User: My target is a type II toxin-antitoxin system RelE/ParE family toxin from the Terrabacteria group, and my binder is a nanobody.

Target: MYEIIFYDTADGKCPVQDFLDSLDSKFLAKTLRTIDLLETNGPLLREPYSKPLENGIFELRTKHGSDINRVFYFFIIGQKIILTNGIIKKTNKTPKSAIDLAKKYKTDYEWRHRNEQL

Starting design: QVQLVESGGGLVQAGASLRLSCAASGSGLSSPINVMGWYRQAPGKQRELVAAISSAGDKTNYADSVKGRFTISRDRAKNMVYLQMNSLKPEDTAVYYCNFLGLRRYYVIDSWGQGTQVTVSS

Predicted starting complex, target first:
Amino acid sequence: MYEIIFYDTADGKCPVQDFLDSLDSKFLAKTLRTIDLLETNGPLLREPYSKPLENGIFELRTKHGSDINRVFYFFIIGQKIILTNGIIKKTNKTPKSAIDLAKKYKTDYEWRHRNEQL
Amino acid sequence: QVQLVESGGGLVQAGASLRLSCAASGSGLSSPINVMGWYRQAPGKQRELVAAISSAGDKTNYADSVKGRFTISRDRAKNMVYLQMNSLKPEDTAVYYCNFLGLRRYYVIDSWGQGTQVTVSS
Repeated sequence: MYEIIFYDTADGKCPVQDFLDSLDSKFLAKTLRTIDLLETNGPLLREPYSKPLENGIFELRTKHGSDINRVFYFFIIGQKIILTNGIIKKTNKTPKSAIDLAKKYKTDYEWRHRNEQL
Repeated sequence: QVQLVESGGGLVQAGASLRLSCAASGSGLSSPINVMGWYRQAPGKQRELVAAISSAGDKTNYADSVKGRFTISRDRAKNMVYLQMNSLKPEDTAVYYCNFLGLRRYYVIDSWGQGTQVTVSS
């Protein structure tokens, strides 16, 4: 249904890929299934899997024991979802620094792709 | 795409061993991020993860109920994944499924085998 795209920084790094590579295999498997739900459901995905944040940023949540990882994302035109970055925290509070980073990546993505809508 | 074919299931007595095999093929095997695993489903229950293994084979995880009894491994050259099942219990009775999860830049690959029945009699 929706196309999943990784955000790349201007210098070629891929924060989400680095994050996913850091996960153990069970956590990675659960995270990939949650991303599959996002691909299938898009904007219809709700709690406990998805929560809207600010500035069009959403968080995708995966639980594994006492840990919760969060992958941040936003939508673009054409049924596409851009994954920006991920973190692991034990608390329900999403750190402001992670949200701010996702907003920075969204702004960078939108600027660098501003001509692809023509 | 990934195709998966399981084998090695059967009827055994409690305390016995079985080795399940999963043969993988298809272009999706080159996915840069992937994990393979064994899942099982008993009648009337939800499918549950039994064991998972990273693409490099260096990271493994097990359900608590099988730790110390089951071992997941892979042969990357043959595209095979194995589940060695020792000290089998009646509670291990289920259909066992091989799974490939891969993430490419544009889509998730979530492929399942047809399943192989494992029945453990008391």

How does this design sit on the toxin?

Model: All structures and outcomes here are computed predictions, not assay measurements. Numbering is sequential along each chain, with no antibody scheme.

The nanobody covers the target helix running from S25 to E39. CDR1 and CDR2 gather near its start, while CDR3 follows it and reaches the target strand spanning E3 to F6. Binder Y39, N99 and D110 converge on target R33. Each variant is compared with the parent, meaning the best design so far.

User: Binder K59 in CDR2 hydrogen-bonds to the backbone of target D21. Tighter or looser binding after K59R?

Model: Neither, really, in the prediction. Arginine keeps that bond and also reaches the backbone of target L23, but an exposed hydrogen bond may gain little over one to water. The parent stays.

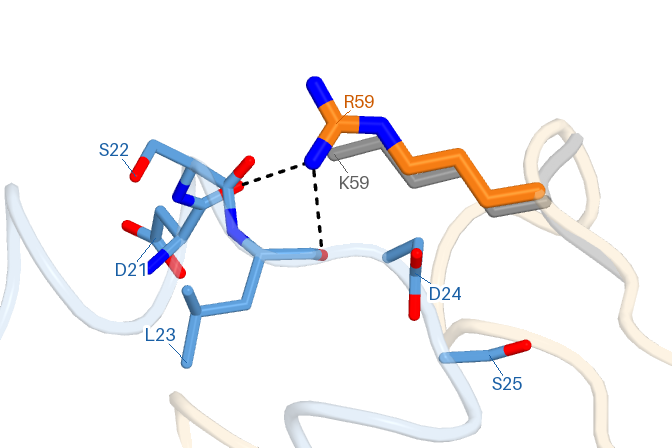
K59R, with the old side chain gray, the new one orange, and target D21 through S25 blue. Only one of the repeated predictions is pictured each time, with dashes for its possible hydrogen bonds; the text goes by what most predictions agree on, which may be fewer bonds.

User: V35 in CDR1 rests against target S25, L28 and A29. Is V35R likely to strengthen binding?

Model: No, it is predicted to weaken it greatly. No reliable binding pose emerges. A long, charged side chain probably cannot fit where valine meets the helix, so valine stays.

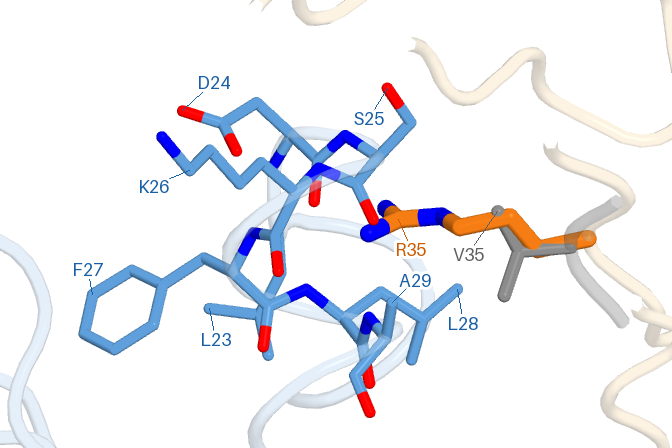
V35R laid onto the parent's pose, with target L23 through A29.

User: S54 in CDR2 only grazes target S25. If we introduced S54D, should we expect the binder to improve?

Model: No, expect no meaningful change. Aspartate grazes the same residue, suggesting a peripheral position. Binder V35 loses touch with target L28, and binder L103 with target I35, at no evident cost. The change is not kept.

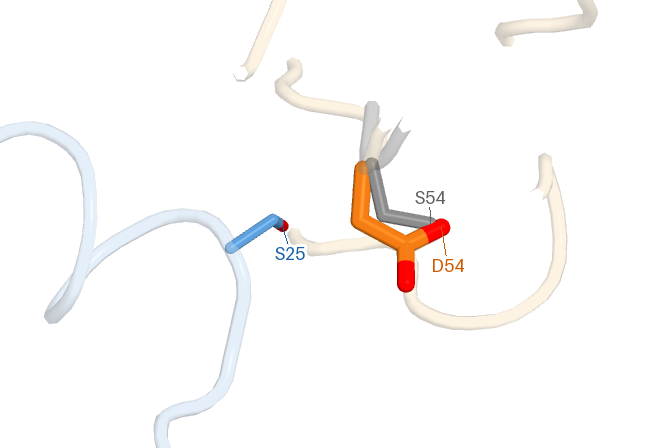
S54D beside target S25.

User: N61 in CDR2 lies against target D24 and K26, and hydrogen-bonds with S25 and the K26 backbone. Would N61L hurt the binder's grip?

Model: Yes, predicted binding is far weaker, with no dependable pose. Leucine's side chain cannot hydrogen-bond, so it probably leaves the backbone at the start of the helix without a polar partner. Asparagine stays.

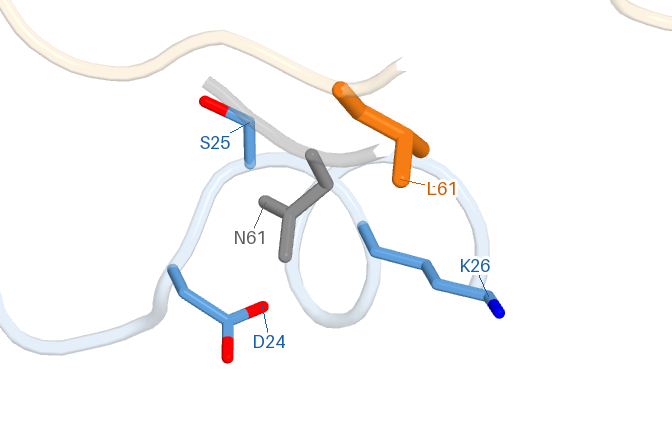
N61L with target D24, S25 and K26.

User: N99 in CDR3 hydrogen-bonds to target R33. Any binding penalty from N99Y?

Model: Yes, a large predicted penalty, and the variant cannot be placed with confidence. The bulky ring may crowd the polar groups that receive target R33. The parent is unchanged.

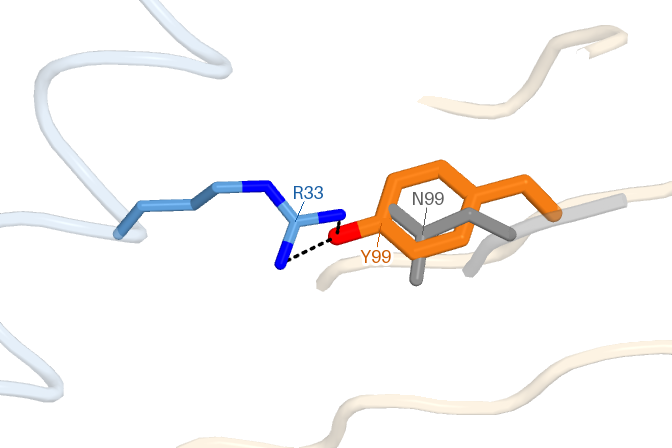
N99Y with target R33.

User: G102 in CDR3 brushes target L32. Tell me what G102Y does to affinity.

Model: It leaves predicted affinity about unchanged. Tyrosine finds no lasting partner, though its neighbours shift. Binder I33, Y106 and Y107 gain contact with target L32, I4 and E3, respectively. Binder I33 and V35 leave target L28, and binder L103 leaves target L32. These shifts may cancel out, and glycine stays.

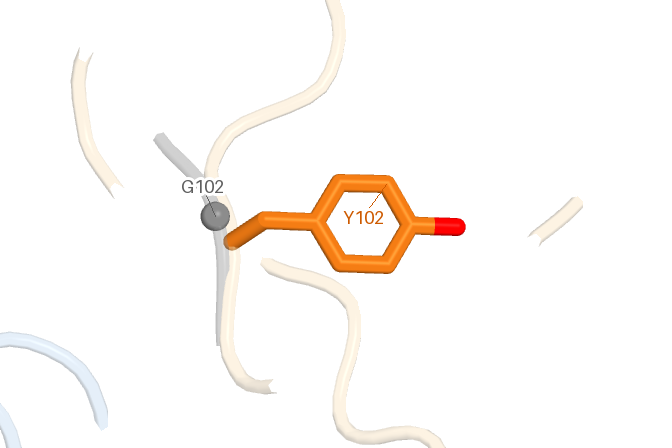
G102Y, with no target residue near enough to draw.

User: V108 in CDR3 nestles against target I35 and D36. Tighter or looser after V108F?

Model: Looser, by prediction. The pose is too uncertain to read contacts from, but phenylalanine may be too large for this spot on the helix. Valine is retained.

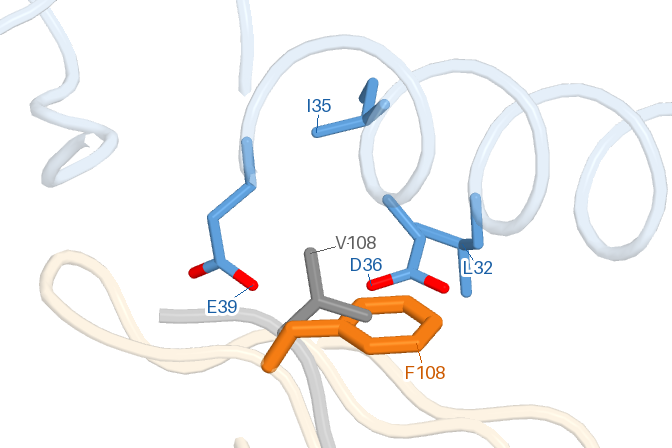
V108F with target L32, I35, D36 and E39.

User: A52 in CDR2 touches target S25 and hydrogen-bonds to it through its own backbone. Is A52L likely to strengthen binding?

Model: Yes, that is the prediction. Leucine lies against both target S25 and K26. The backbone bond goes, as do the contacts of binder V35 with target S25 and L28, and of binder N61 with target D24. Broader nonpolar coverage of the helix's first turn plausibly outweighs those losses. This variant becomes the parent.

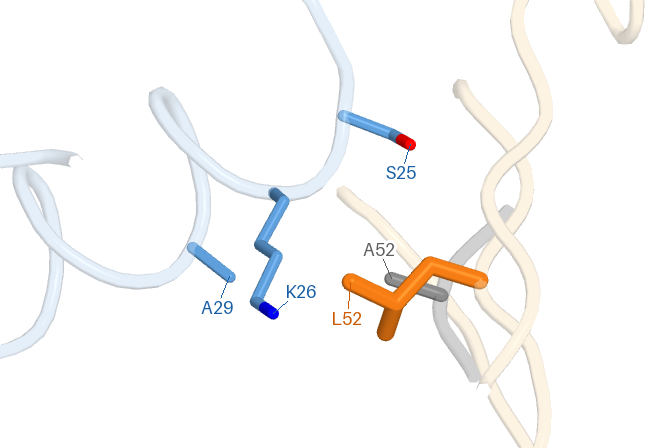
A52L with target S25, K26 and A29.

User: N34 in CDR1 hardly reaches target L28. If we introduced N34K, should we expect improvement?

Model: No, expect much the same binding. Lysine remains just as marginal. Binder S54 gains contact with target S25, and binder R105 a backbone bond with target I5, while binder I33 leaves target F6 and binder L101 leaves target L32. The trade appears even, and N34 stays.

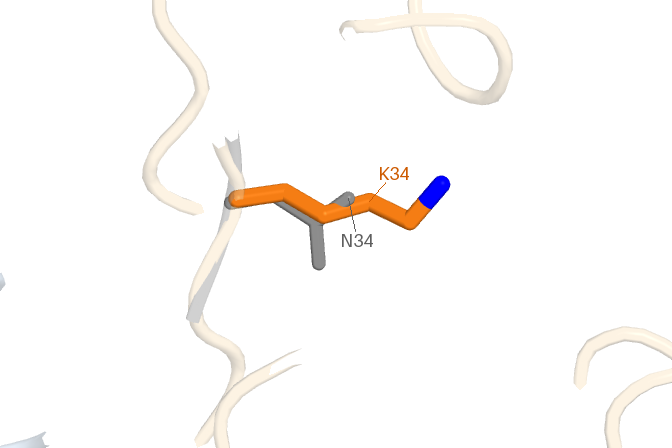
N34K, with no target residue close enough to show.

User: R104 in CDR3 skims target I4. Would R104T hurt the binder's grip?

Model: No, it is predicted to improve it. Threonine itself only skims target F6, but binder R105 now rests on that ring and hydrogen-bonds to target Q17. Contacts of binder I33 with target F6 and binder Y106 with target I5 drop away. The benefit may be indirect, through how the loop settles. R104T joins A52L in the parent.

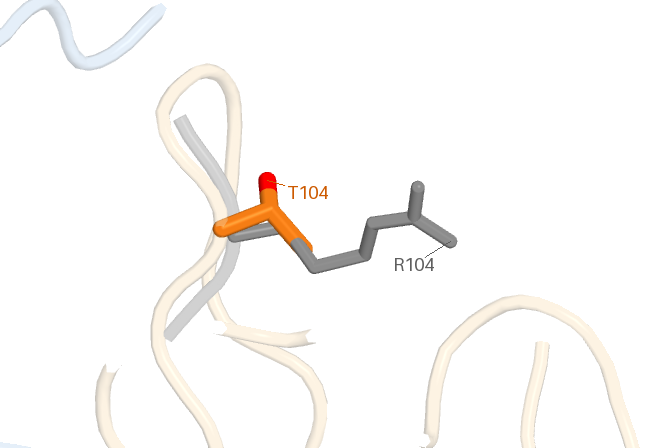
R104T, with no target residue within drawing range.

User: D110 in CDR3 forms a salt bridge with target R33 but sits near the like charge of target D36. Any penalty from D110T?

Model: Yes, a computed penalty. Threonine makes no stable contact with the target, suggesting that the salt bridge is worth more than relief from the repulsion. Aspartate stays.

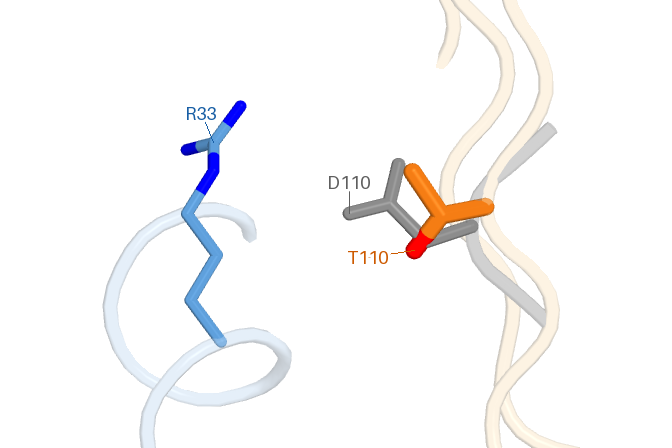
D110T with target R33.

User: Starting from that same salt-bridging aspartate, tell me what D110Y does to affinity.

Model: It lowers predicted affinity. Tyrosine leans on target R33 but cannot pair with its charge. Binder N99 and R105 lose their hydrogen bonds to target R33 and Q17, although binder V108 gains contact with target E39. Both replacements point to a need for negative charge here, and D110 remains.

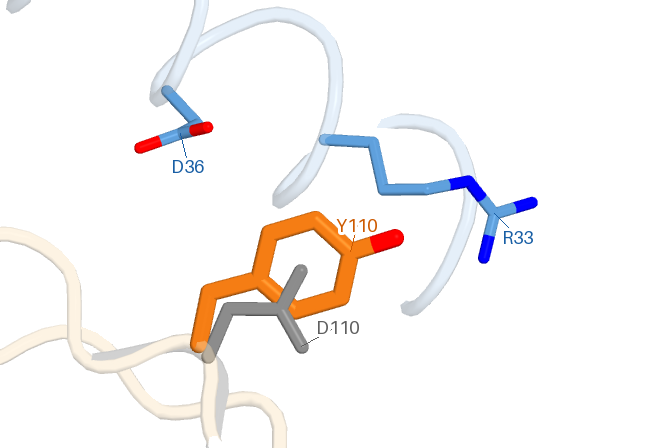
D110Y with target R33 and D36.

User: T60 in CDR2 has only glancing contact with target S25. Tighter or looser after T60S?

Model: Neither, as modelled. Serine has no consistent partner. Binder V35, S54 and K59 pick up contacts with target S25, while binder R105 loses its bond to target Q17. The threonine methyl seems to matter little, and the parent stands.

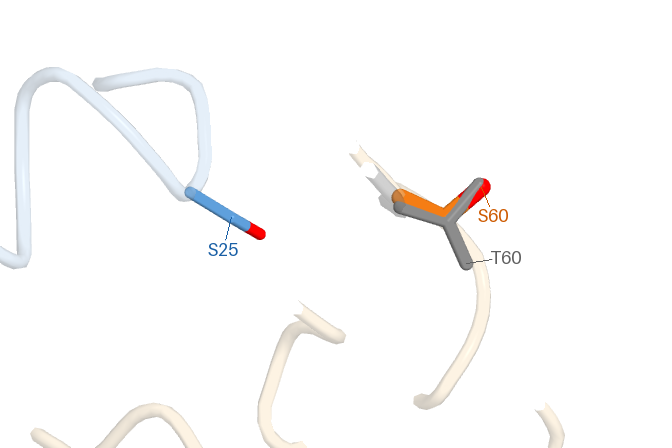
T60S beside target S25.

User: In the current parent, binder N61 simply rests against target K26. Is N61D likely to strengthen binding?

Model: No, it is predicted to be neutral. Aspartate keeps that contact and hydrogen-bonds to the backbone of target S25 and K26, and the backbone of binder K59 bonds to target S25. Repulsion from nearby target D24 may offset these gains. Set beside N61L, this suggests the position suits a small polar group. Asparagine stays.

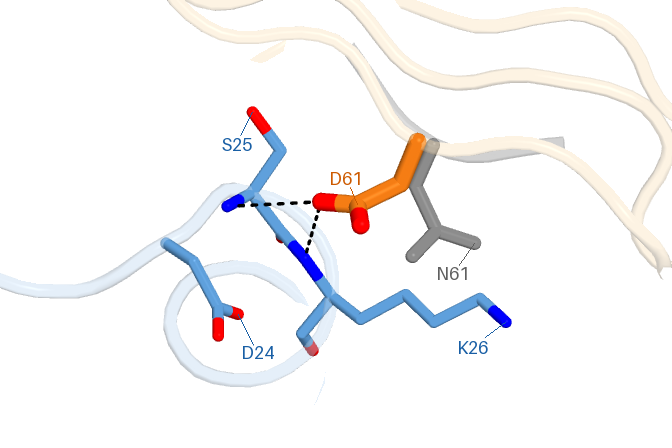
N61D with target D24, S25 and K26.

User: Binder G102 still brushes target L32. If we introduced G102K, should we expect improvement?

Model: No, expect a steep decline. Lysine finds no stable partner, and binder R105 loses its bond to target Q17. That bond also vanishes harmlessly with T60S, so the contacts do not explain the drop. Since tyrosine is tolerated in an earlier parent, charge may matter more than size. Glycine stays.

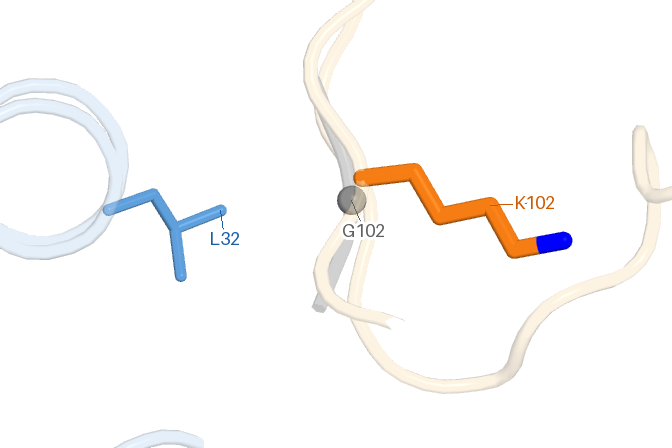
G102K with target L32.

User: Y106 in CDR3 lies against target E3 and pairs backbone to backbone with target I4. Would Y106R hurt the grip?

Model: No, the modelled grip improves. Arginine preserves both interactions and adds a salt bridge with target E3. Its long side chain probably supplies similar packing while matching the acidic strand's charge. Y106R is carried into the parent.

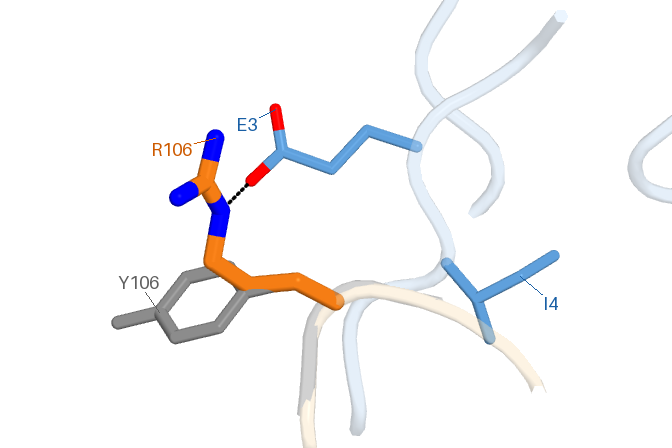
Y106R with target E3 and I4.

User: L101 in CDR3 sits among target A29, L32 and R33. Any binding penalty from L101D?

Model: Yes, a penalty is predicted. Aspartate forms a salt bridge with target R33, but binder D110 loses its own, and leucine's packing is gone. Binder V108 gains contact with target E39. The change seems to give up a hydrophobic patch merely to move a charge pair, so leucine stays.

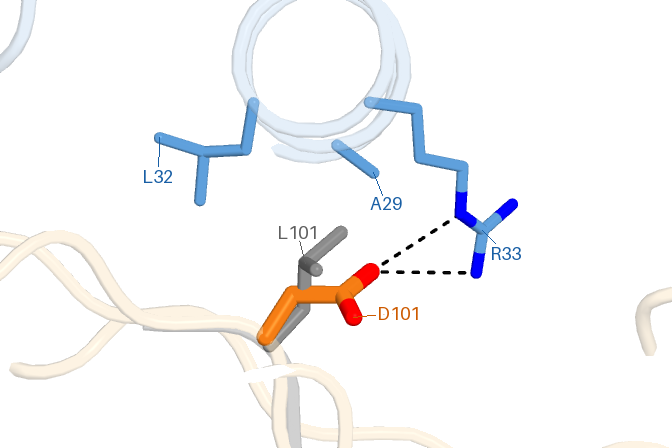
L101D with target A29, L32 and R33.

User: Binder K59 now hydrogen-bonds to the backbone of target D21 and L23. Tell me what K59R does to affinity in this parent.

Model: It leaves computed affinity essentially unchanged. Arginine adds a bond to the backbone of target S22, but again either basic residue appears to serve. Lysine stays.

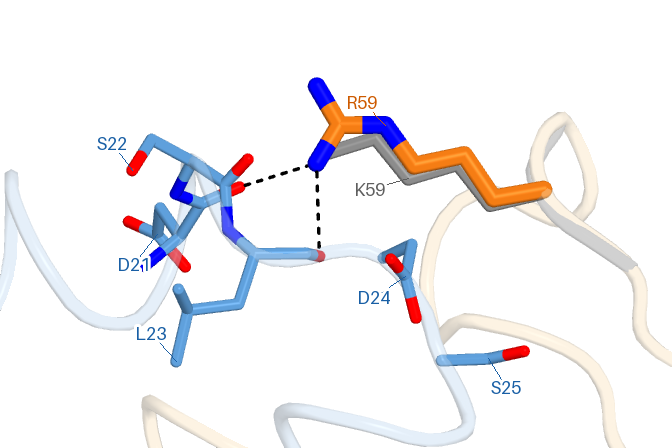
K59R with target D21, S22, L23, D24 and S25.

User: Which design comes out best, and what does this target want from a binder?

Model: The best carries A52L, R104T and Y106R. It is predicted to bind far better than the start, with a confidently modelled interface.

Final design: QVQLVESGGGLVQAGASLRLSCAASGSGLSSPINVMGWYRQAPGKQRELVALISSAGDKTNYADSVKGRFTISRDRAKNMVYLQMNSLKPEDTAVYYCNFLGLTRRYVIDSWGQGTQVTVSS

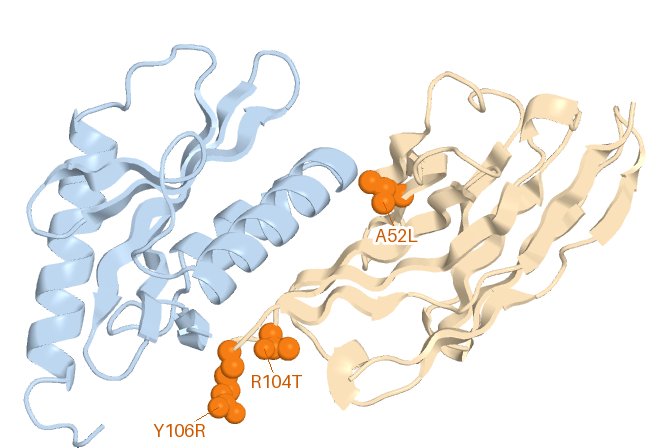
The final complex, with the target pale blue, the binder pale orange, and side chains that differ from the start as orange spheres.

The predictions favor aliphatic side chains along the target's helical face. Binder L52 covers target S25 and K26, binder V35 meets target A29, and binder I33, L101, L103 and V108 cover the patch around target L28, L32 and I35.

Around that core, they favor matched polar partners: binder Y39, N99 and an acidic residue at 110 for target R33, and arginines at binder 105 and 106 for target D8 and E3. In the binder, threonine is preferred to arginine at 104, position 61 accepts asparagine or aspartate, and position 59 accepts lysine or arginine.

They disfavor bulky replacements at binder 35, 99 and 108, leucine at 61, lysine at 102, aspartate at 101, and loss of the charge at 110. The changes tried at binder 34, 54 and 60, on the fringe, make little predicted difference, and an extra hydrogen bond or salt bridge is best weighed against whatever it displaces.